Swapping residues in a minibinder for a Lactobacillus ATP-grasp protein

The target is an ATP-grasp domain-containing protein from Lactobacillus.

Target sequence: MFNYSEWFFNKKIQLNKGTSEAKEICIYRGWMFKPNEYKIFYHELADKNLQLLTAPAQYNRMHEFPLIYPKVAENTPRIKTYAFNERINIEELQKIFARFLVKDYVKSVKNTSFPKFFDQKTSQTNFDNWMKVFYKYRSDLLTGGICIKEYVDLKKYADHTNEWRVFYFHGNPFIILPNSGQSKEAPSVPQALVDKYSNLESPFYTIDYGEETNGQWIIIETGDGGVSGLPDNTNVNEFYKGLFRD

Starting binder: MALRIISPNADELIEQFPDEISELVPTEDGRAFMKVVDEEDPDFELNVLLTPEQAERVREILRRRQ

Predicted complex (target, then binder):
Amino acid sequence: MFNYSEWFFNKKIQLNKGTSEAKEICIYRGWMFKPNEYKIFYHELADKNLQLLTAPAQYNRMHEFPLIYPKVAENTPRIKTYAFNERINIEELQKIFARFLVKDYVKSVKNTSFPKFFDQKTSQTNFDNWMKVFYKYRSDLLTGGICIKEYVDLKKYADHTNEWRVFYFHGNPFIILPNSGQSKEAPSVPQALVDKYSNLESPFYTIDYGEETNGQWIIIETGDGGVSGLPDNTNVNEFYKGLFRD
Amino acid sequence: MALRIISPNADELIEQFPDEISELVPTEDGRAFMKVVDEEDPDFELNVLLTPEQAERVREILRRRQ
């Protein structure tokens, strides 16, 4: 365990246990880091003989979706990226996508008033106004750039989309969890798809899968395993038993 | 393979961020999972395994909010 406030305010690691002169392999489980913050944390632990299993480049690649997109493009909706504060011509997007959503490289806006998607009816003025709202809400959390993603309809079971979060450790998909509050009676993600993405060159990561209304399965998002949350109603004992099972 | 897990300190979270604790979910042997919400990213939820002693402290915090 480390002192959270000391790290985030002073960039100083204080451990509740002493360190060894011998290197220890470790994993992180906690709140997310910006890429620069993770790199600093990684090296500060390494100076204390604590080797995080996930290297900074591996963390970034799974955490920022456009970085892993080339490896998952076959099974995920299309994206288009823009720099921060670049004015986006909505007609350009409307030529590519019937509907699309806005996020930074990591997260979308979680305000209920923000549109789930934009479409062929969206004016440039309305889009520009919503982009101002996006920047206001994300503020200091903005990461990487703007990621425009094709919007697809997900199949619902009892008003919940059919979404599953899979945790991978050393290429092993060791737990598959319902991720939207759907019943476990909803169809699970096909094992063949889970296995297809078991080698994204990170030791610990997540993939969120979703069933489309047409019955196809897609990758919704990826994440680093150290900062990906457990869905509600997760058996946390099963999670840690699966993780330590090797 | 023995893994060492590096996580935020549970006692610090309980002491310094009690308002960020949203839920306590009992598990085996009097232990529990404490759900902590990141105020900066409310969509991220941290689940921290507590000892029975830590879980009792969190029960008191949550009880006082009712």
């Amino acid at each position: 365990m480390f002192n959270y406030s000391e790290w985030f305010f002073n960039k100083k690691i204080q451990l509740n246990k002493g360190t060894s002169e011998a290197k220890e392999i470790c994993i992180y489980r906690g709140w997310m880091f910006k890429p620069n913050e993770y790199k600093i944390f990684y090296h500060e632990l390494a100076d204390k003989n604590l080797q995080l299993l996930t290297a900074p480049a591996q963390y970034n690649r799974m955490h920022e979706f456009p970085l892993i997109y080339p490896k998952v493009a076959e099974n995920t909706p299309r994206i288009k990226t823009y720099a921060f504060n670049e004015r986006i011509n909505i007609e350009e997007l409307q030529k590519i996508f019937a509907r699309f959503l806005v996020k930074d490289y990591v997260k979308s806006v979680k305000n209920t008033s923000f549109p789930k998607f934009f479409d062929q009816k969206t004016s440039q003025t309305n889009f520009d106004n919503w982009m101002k709202v996006f920047y206001k809400y994300r503020s200091d959390l903005l990461t990487g750039g703007i990621c425009i993603k094709e919007y697809v309809d997900l199949k619902k079971y009892a008003d919940h989309t059919n979404e599953w979060r899979v945790f991978y450790f050393h290429g092993n998909p060791f737990i598959i969890l319902p991720n939207s509050g759907q019943s476990k009676e909803a169809p699970s993600v096909p094992q063949a798809l889970v296995d297809k993405y078991s080698n994204l060159e990170s030791p610990f990561y997540t993939i969120d899968y979703g069933e489309e209304t047409n019955g196809q399965w897609i990758i919704i998002e990826t994440g680093d395993g150290g900062v990906s949350g457990l869905p509600d109603n997760t058996n946390v004992n099963e999670f840690y038993k699966g993780l330590f099972r090797d | 393979m023995a893994l060492r897990i590096i996580s935020p300190n549970a006692d610090e979270l309980i002491e310094q961020f009690p308002d960020e604790i949203s839920e306590l979910v009992p598990t085996e042997d009097g232990r529990a999972f404490m759900k902590v919400v990141d105020e900066e990213d409310p969509d991220f939820e941290l689940n921290v395994l507590l000892t029975p002693e830590q879980a009792e402290r969190v029960r008191e915090i949550l009880r006082r909010r009712q």

Every structure here, and every gain, loss or tie, is a computed estimate rather than a measurement.

The first mutant swaps N to D at position 47, in the binder's fourth strand, and is expected to enhance affinity. The asparagine only grazes the target's L230 and Y240. Aspartate, similar in size but negatively charged, forms a salt bridge with the target's R29, hydrogen bonds to Y240 and rests against L230. These new polar partnerships probably explain the gain, and the mutant becomes the working design.

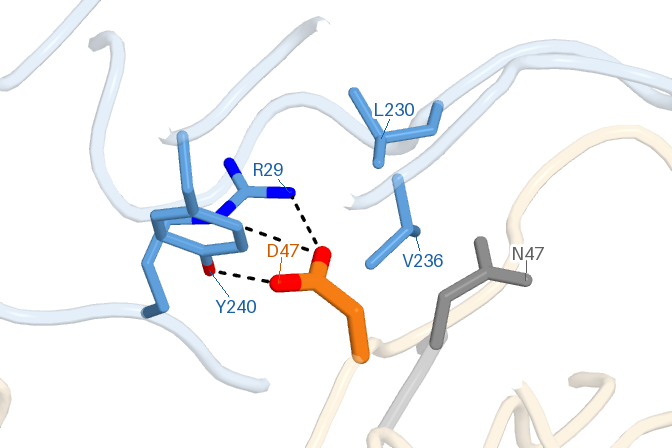
N to D at position 47, with the old side chain gray, the new one orange and target residues R29, L230, V236 and Y240 blue. Dashes in these pictures mark polar contacts in a single prediction; a bond that most other predictions lack is treated as absent in the text.

Next come S to T at loop position 7 and E to A at position 23, in the second strand. The prediction is essentially a tie, so the working design stays. Serine hydrogen bonds to the backbone of the target's R29, whereas threonine leans on R29 and makes a backbone hydrogen bond with the target's F2. Neither residue at position 23 holds a steady contact.

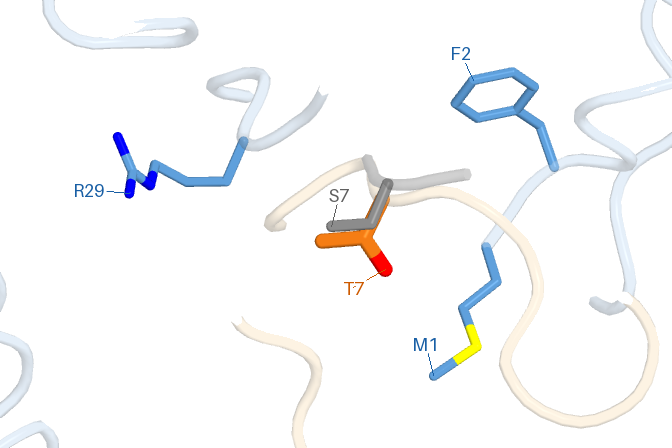
S to T at position 7, with target residues M1, F2 and R29.

Pairing T to S at position 27, in the second strand, with D to P at position 47 is expected to reduce affinity, and both are dropped. Serine preserves the hydrogen bond to the target's N237. Proline still touches the target's L230 but gives up the bonds to R29 and Y240, and it generally suits strands poorly, making it the likelier cause.

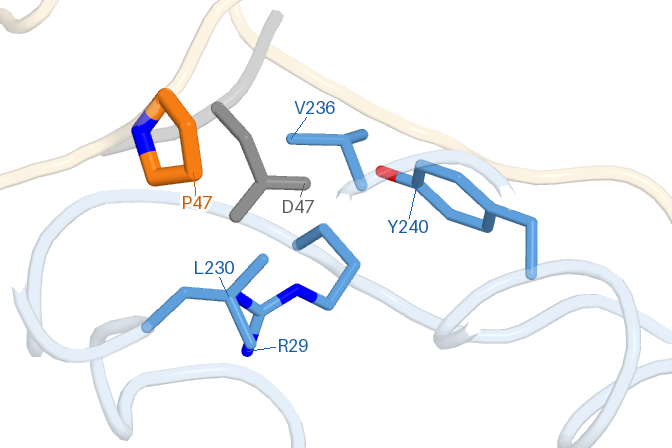
D to P at position 47, with target residues R29, L230, V236 and Y240.

A mutant with two loop swaps, A to E at position 2 and D to G at position 43, comes out ahead in the prediction and becomes the working design. Position 2 just brushes the target's I25 either way. Position 43 trades a salt bridge with the target's K110 for a backbone hydrogen bond with D232, while the binder's F44 leaves the target's W31 for R165 and N179. Glycine's flexibility may let this loop resettle, though neither swap is tested alone.

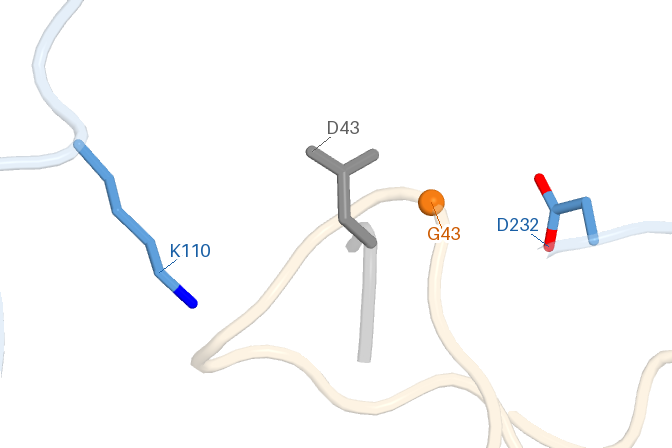
D to G at position 43, with target residues K110 and D232.

Swapping S to R at position 22, in the second strand, is expected to reduce affinity and is not kept. Serine has no lasting contact, and arginine gains a salt bridge with the target's D232. However, the binder's G43 loses its bond to D232, K35 loses its bond to the target's T234, and V25 leaves the target's V236. The new charge pair seems to cost more than it brings.

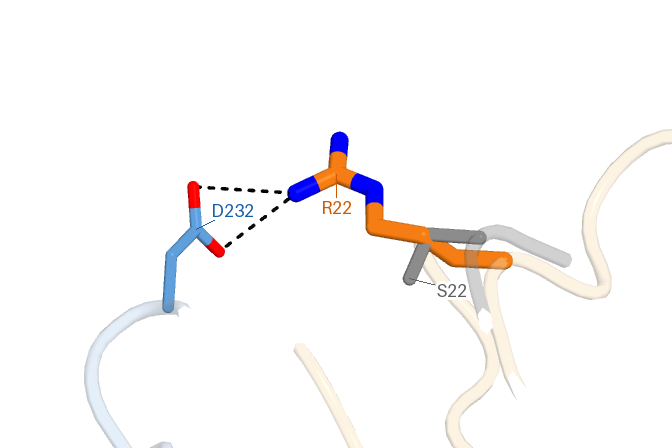
S to R at position 22, with target residue D232.

With L to P at loop position 3 and T to L at position 27, the mutant falls far behind in the prediction and is discarded. Leucine 3 lies against the target's I25, C26, F169 and F244. Proline reaches only I27 and F244, and the binder shifts on the target. Position 27 merely skims the target's N237 before and after, so poorer coverage of the hydrophobic patch is the more plausible explanation.

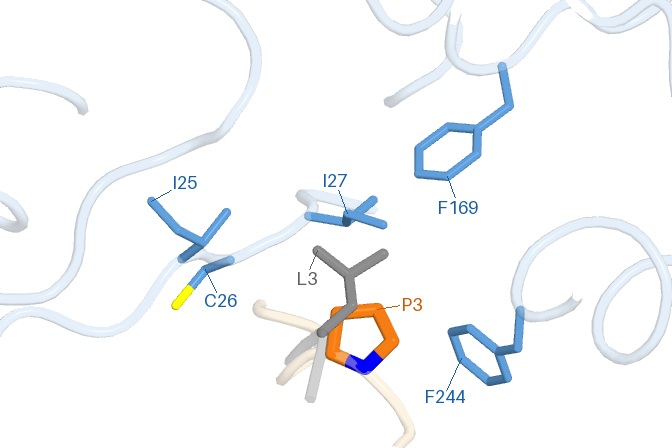
L to P at position 3, with target residues I25, C26, I27, F169 and F244.

Two swaps in the first strand, R to F at position 4 and I to W at position 5, are expected to reduce affinity sharply. Phenylalanine retains the backbone bonds to the target's I25 and I27 but cannot replace arginine's salt bridge with E24. Tryptophan still meets the target's R29, Y240 and F244, yet loses isoleucine's contact with I27. The missing charge or the extra bulk could be responsible, and the working design is unchanged.

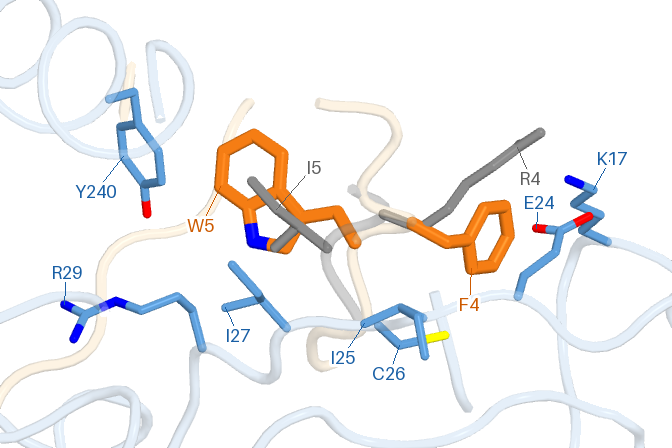
R to F at position 4 and I to W at position 5, with target residues including E24, I27, R29 and Y240.

Another mutant combines I to R at position 5 with K to R at position 35, in the third strand. It comes out far behind in the prediction and is set aside. Arginine 5 hydrogen bonds to the target's Y240 but leaves I27 and F244, and it brings a positive charge near the target's R29. Arginine 35 loses lysine's bond to the backbone of the target's T234, and the binder moves. Together with the tryptophan mutant, this suggests that position 5 prefers a compact hydrophobic residue.

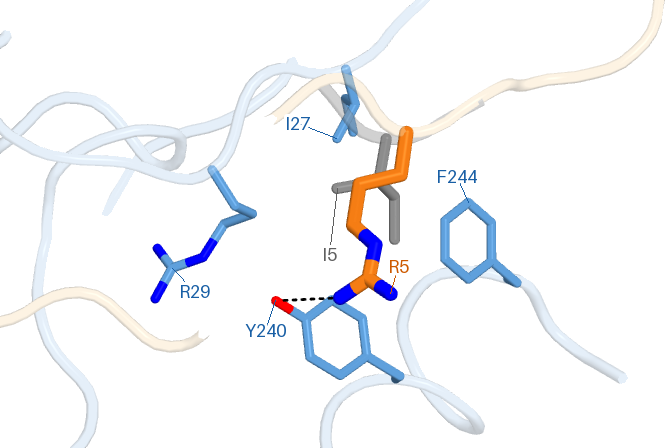
I to R at position 5, with target residues I27, R29, Y240 and F244.

On its own, S to T at position 7 is expected to reduce affinity, so serine stays. Threonine turns a faint touch on the target's R29 into a fuller contact and adds a backbone bond with F2. Farther away, the binder's G43 loses the target's D232, and F44 loses R165 and N179. Those losses may matter, but the local contacts do not explain the result.

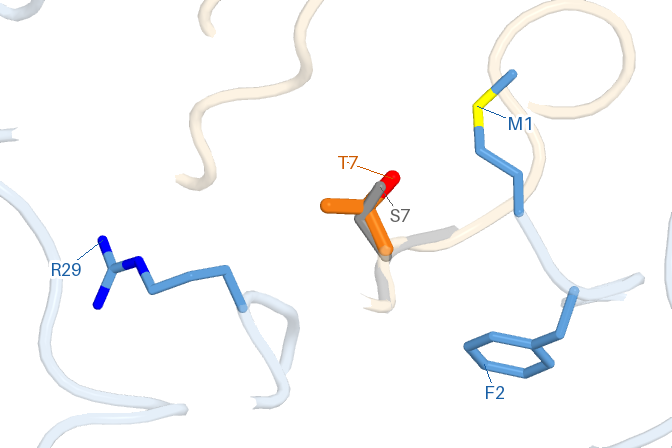
S to T at position 7, with target residues M1, F2 and R29.

Changing G to N at position 43 and L to I at position 46, in the fourth strand, puts the mutant behind in the prediction, and neither swap is kept. Isoleucine touches the target's G30 and W31 just as leucine does. Asparagine contacts the target's K110 in place of the backbone bond with D232, much as aspartate did, which fits a preference for glycine here.

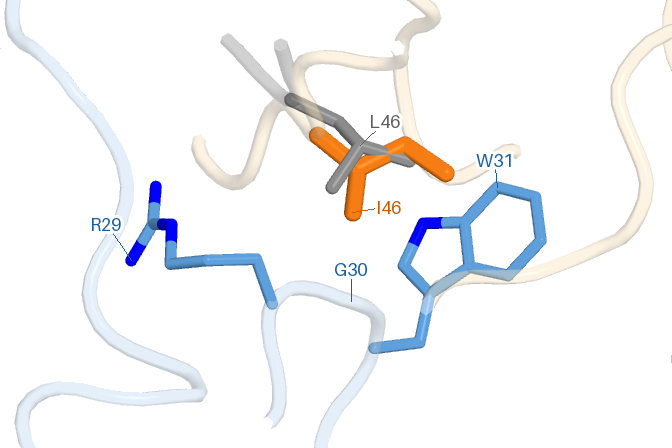
L to I at position 46, with target residues R29, G30 and W31.

A large loss of affinity is predicted for G to K at position 43 with D to L at position 47, and the pair is dropped. The modelled binder has no reliable placement, so new contacts cannot be read. Leucine cannot reproduce aspartate's polar bonds to the target's R29 and Y240, and lysine removes the glycine that bonds to D232. Either could contribute.

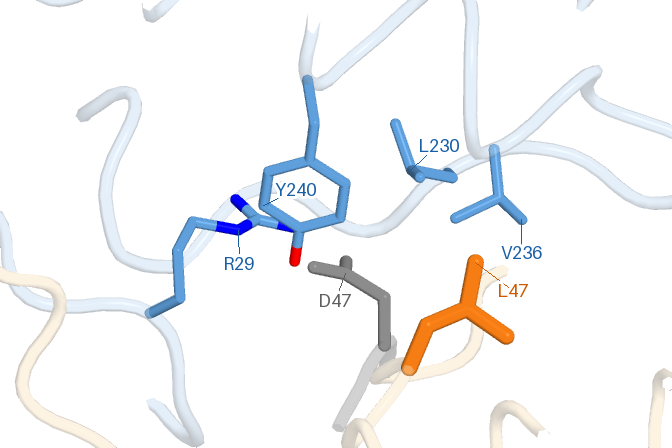
D to L at position 47, with target residues R29, L230, V236 and Y240.

The single swap of F to I at position 33, in the third strand, is expected to reduce affinity greatly. Phenylalanine spans the target's V236 and Y240, while isoleucine reaches only V236, and the binder changes position. Being hydrophobic is apparently not enough here, since the ring's reach and flat shape seem to matter. F33 stays.

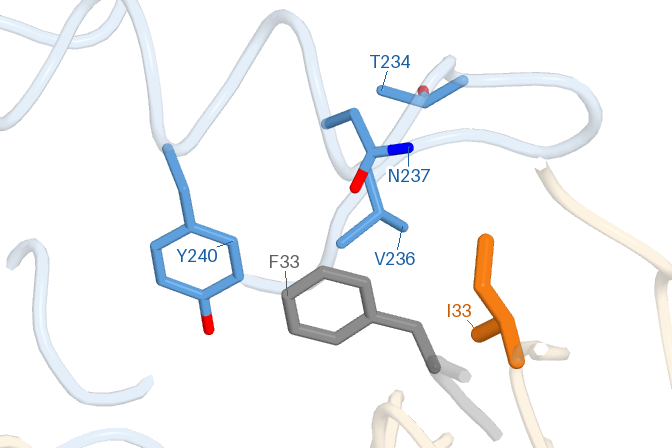
F to I at position 33, with target residues T234, V236, N237 and Y240.

In the fourth strand, E to T at position 45 with L to Y at position 46 comes out far ahead in the prediction, giving a new working design. Threonine keeps the backbone bond with the target's L230 while removing a negative charge close to D232. Tyrosine keeps leucine's contacts with the target's G30 and W31, extends to V227 and G229, and hydrogen bonds to the V227 backbone. Less repulsion and a fuller fit are both plausible, and their shares cannot be separated.

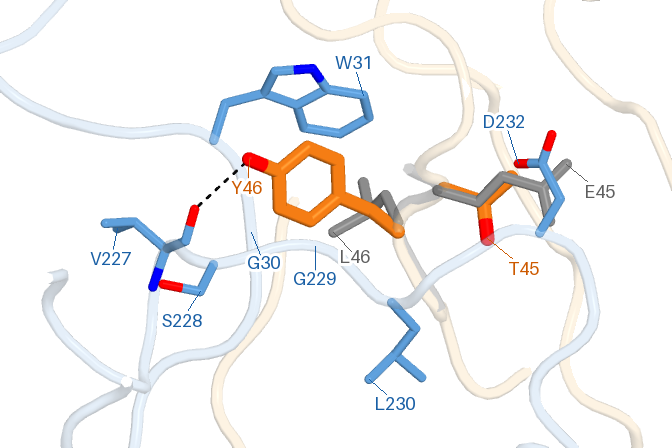
E to T at position 45 and L to Y at position 46, with target residues including W31, V227, G229, L230 and D232.

Swapping M to D at loop position 1 and K to Y at position 35 is expected to reduce affinity, leaving the working design as it is. Position 1 has no stable contact either way. Lysine 35 hydrogen bonds to the target's backbone at D232 and T234. Tyrosine bonds at T234 and V236 instead, and the binder shifts. A flexible lysine may simply fit this acidic loop better.

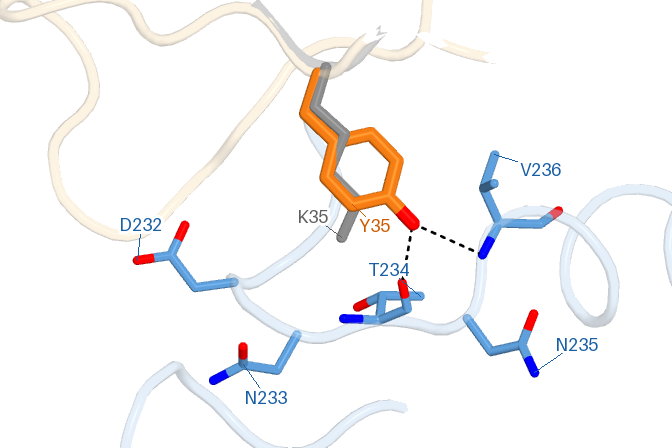
K to Y at position 35, with target residues D232, T234 and V236.

S to T at position 7 returns alongside P to V at position 26, in the second strand. This mutant comes out ahead in the prediction, and both swaps are kept. Where serine makes only glancing contacts, threonine forms a backbone bond with the target's Q14 and lies against R29. Valine loses proline's backbone bond to the target's N237, but the binder's neighboring V25 and T27 gain contacts with V236 and N237. Valine may suit the strand better, although the gain cannot be assigned to either swap.

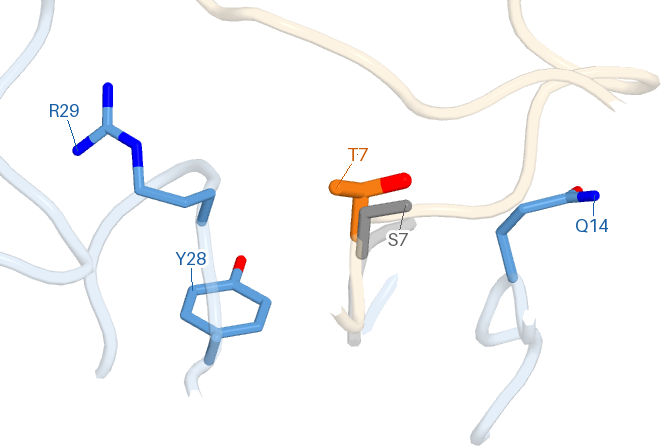
S to T at position 7, with target residues Q14, Y28 and R29.

This working design is the best overall, with predicted affinity far above the start and a confidently modelled interface. It carries E2, T7, V26, G43, T45, Y46 and D47.

Final binder: MELRIITPNADELIEQFPDEISELVVTEDGRAFMKVVDEEDPGFTYDVLLTPEQAERVREILRRRQ

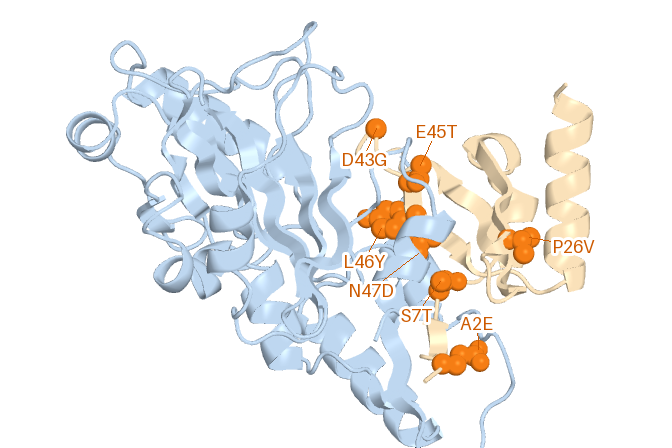
The final complex, with the target pale blue, the binder pale orange and side chains that differ from the start as orange spheres.

The predictions favor a binder whose first strand pairs with the target's backbone at I27 and R29, with R4 supplying a positive charge for the target's E24. The binder's L3 and I5 provide medium-sized hydrophobic side chains for the surface around the target's F244, and its aromatic F33 covers V236 and Y240. A small acid at position 47 suits the target's R29 and Y240. Along the target's loop from V227 to T234, the favored combination is lysine at 35, glycine at 43, a neutral residue at 45 and tyrosine at 46.

The same predictions argue against losing the ring at 33 or adding arginine at 22. With less certainty, because the swaps come in pairs, they disfavor proline at 3 or 47, leucine at 47, bulk or charge at 5, and an acid beside the target's D232. Threonine at 7 depends on its context, so it is best judged together with the rest of the binder.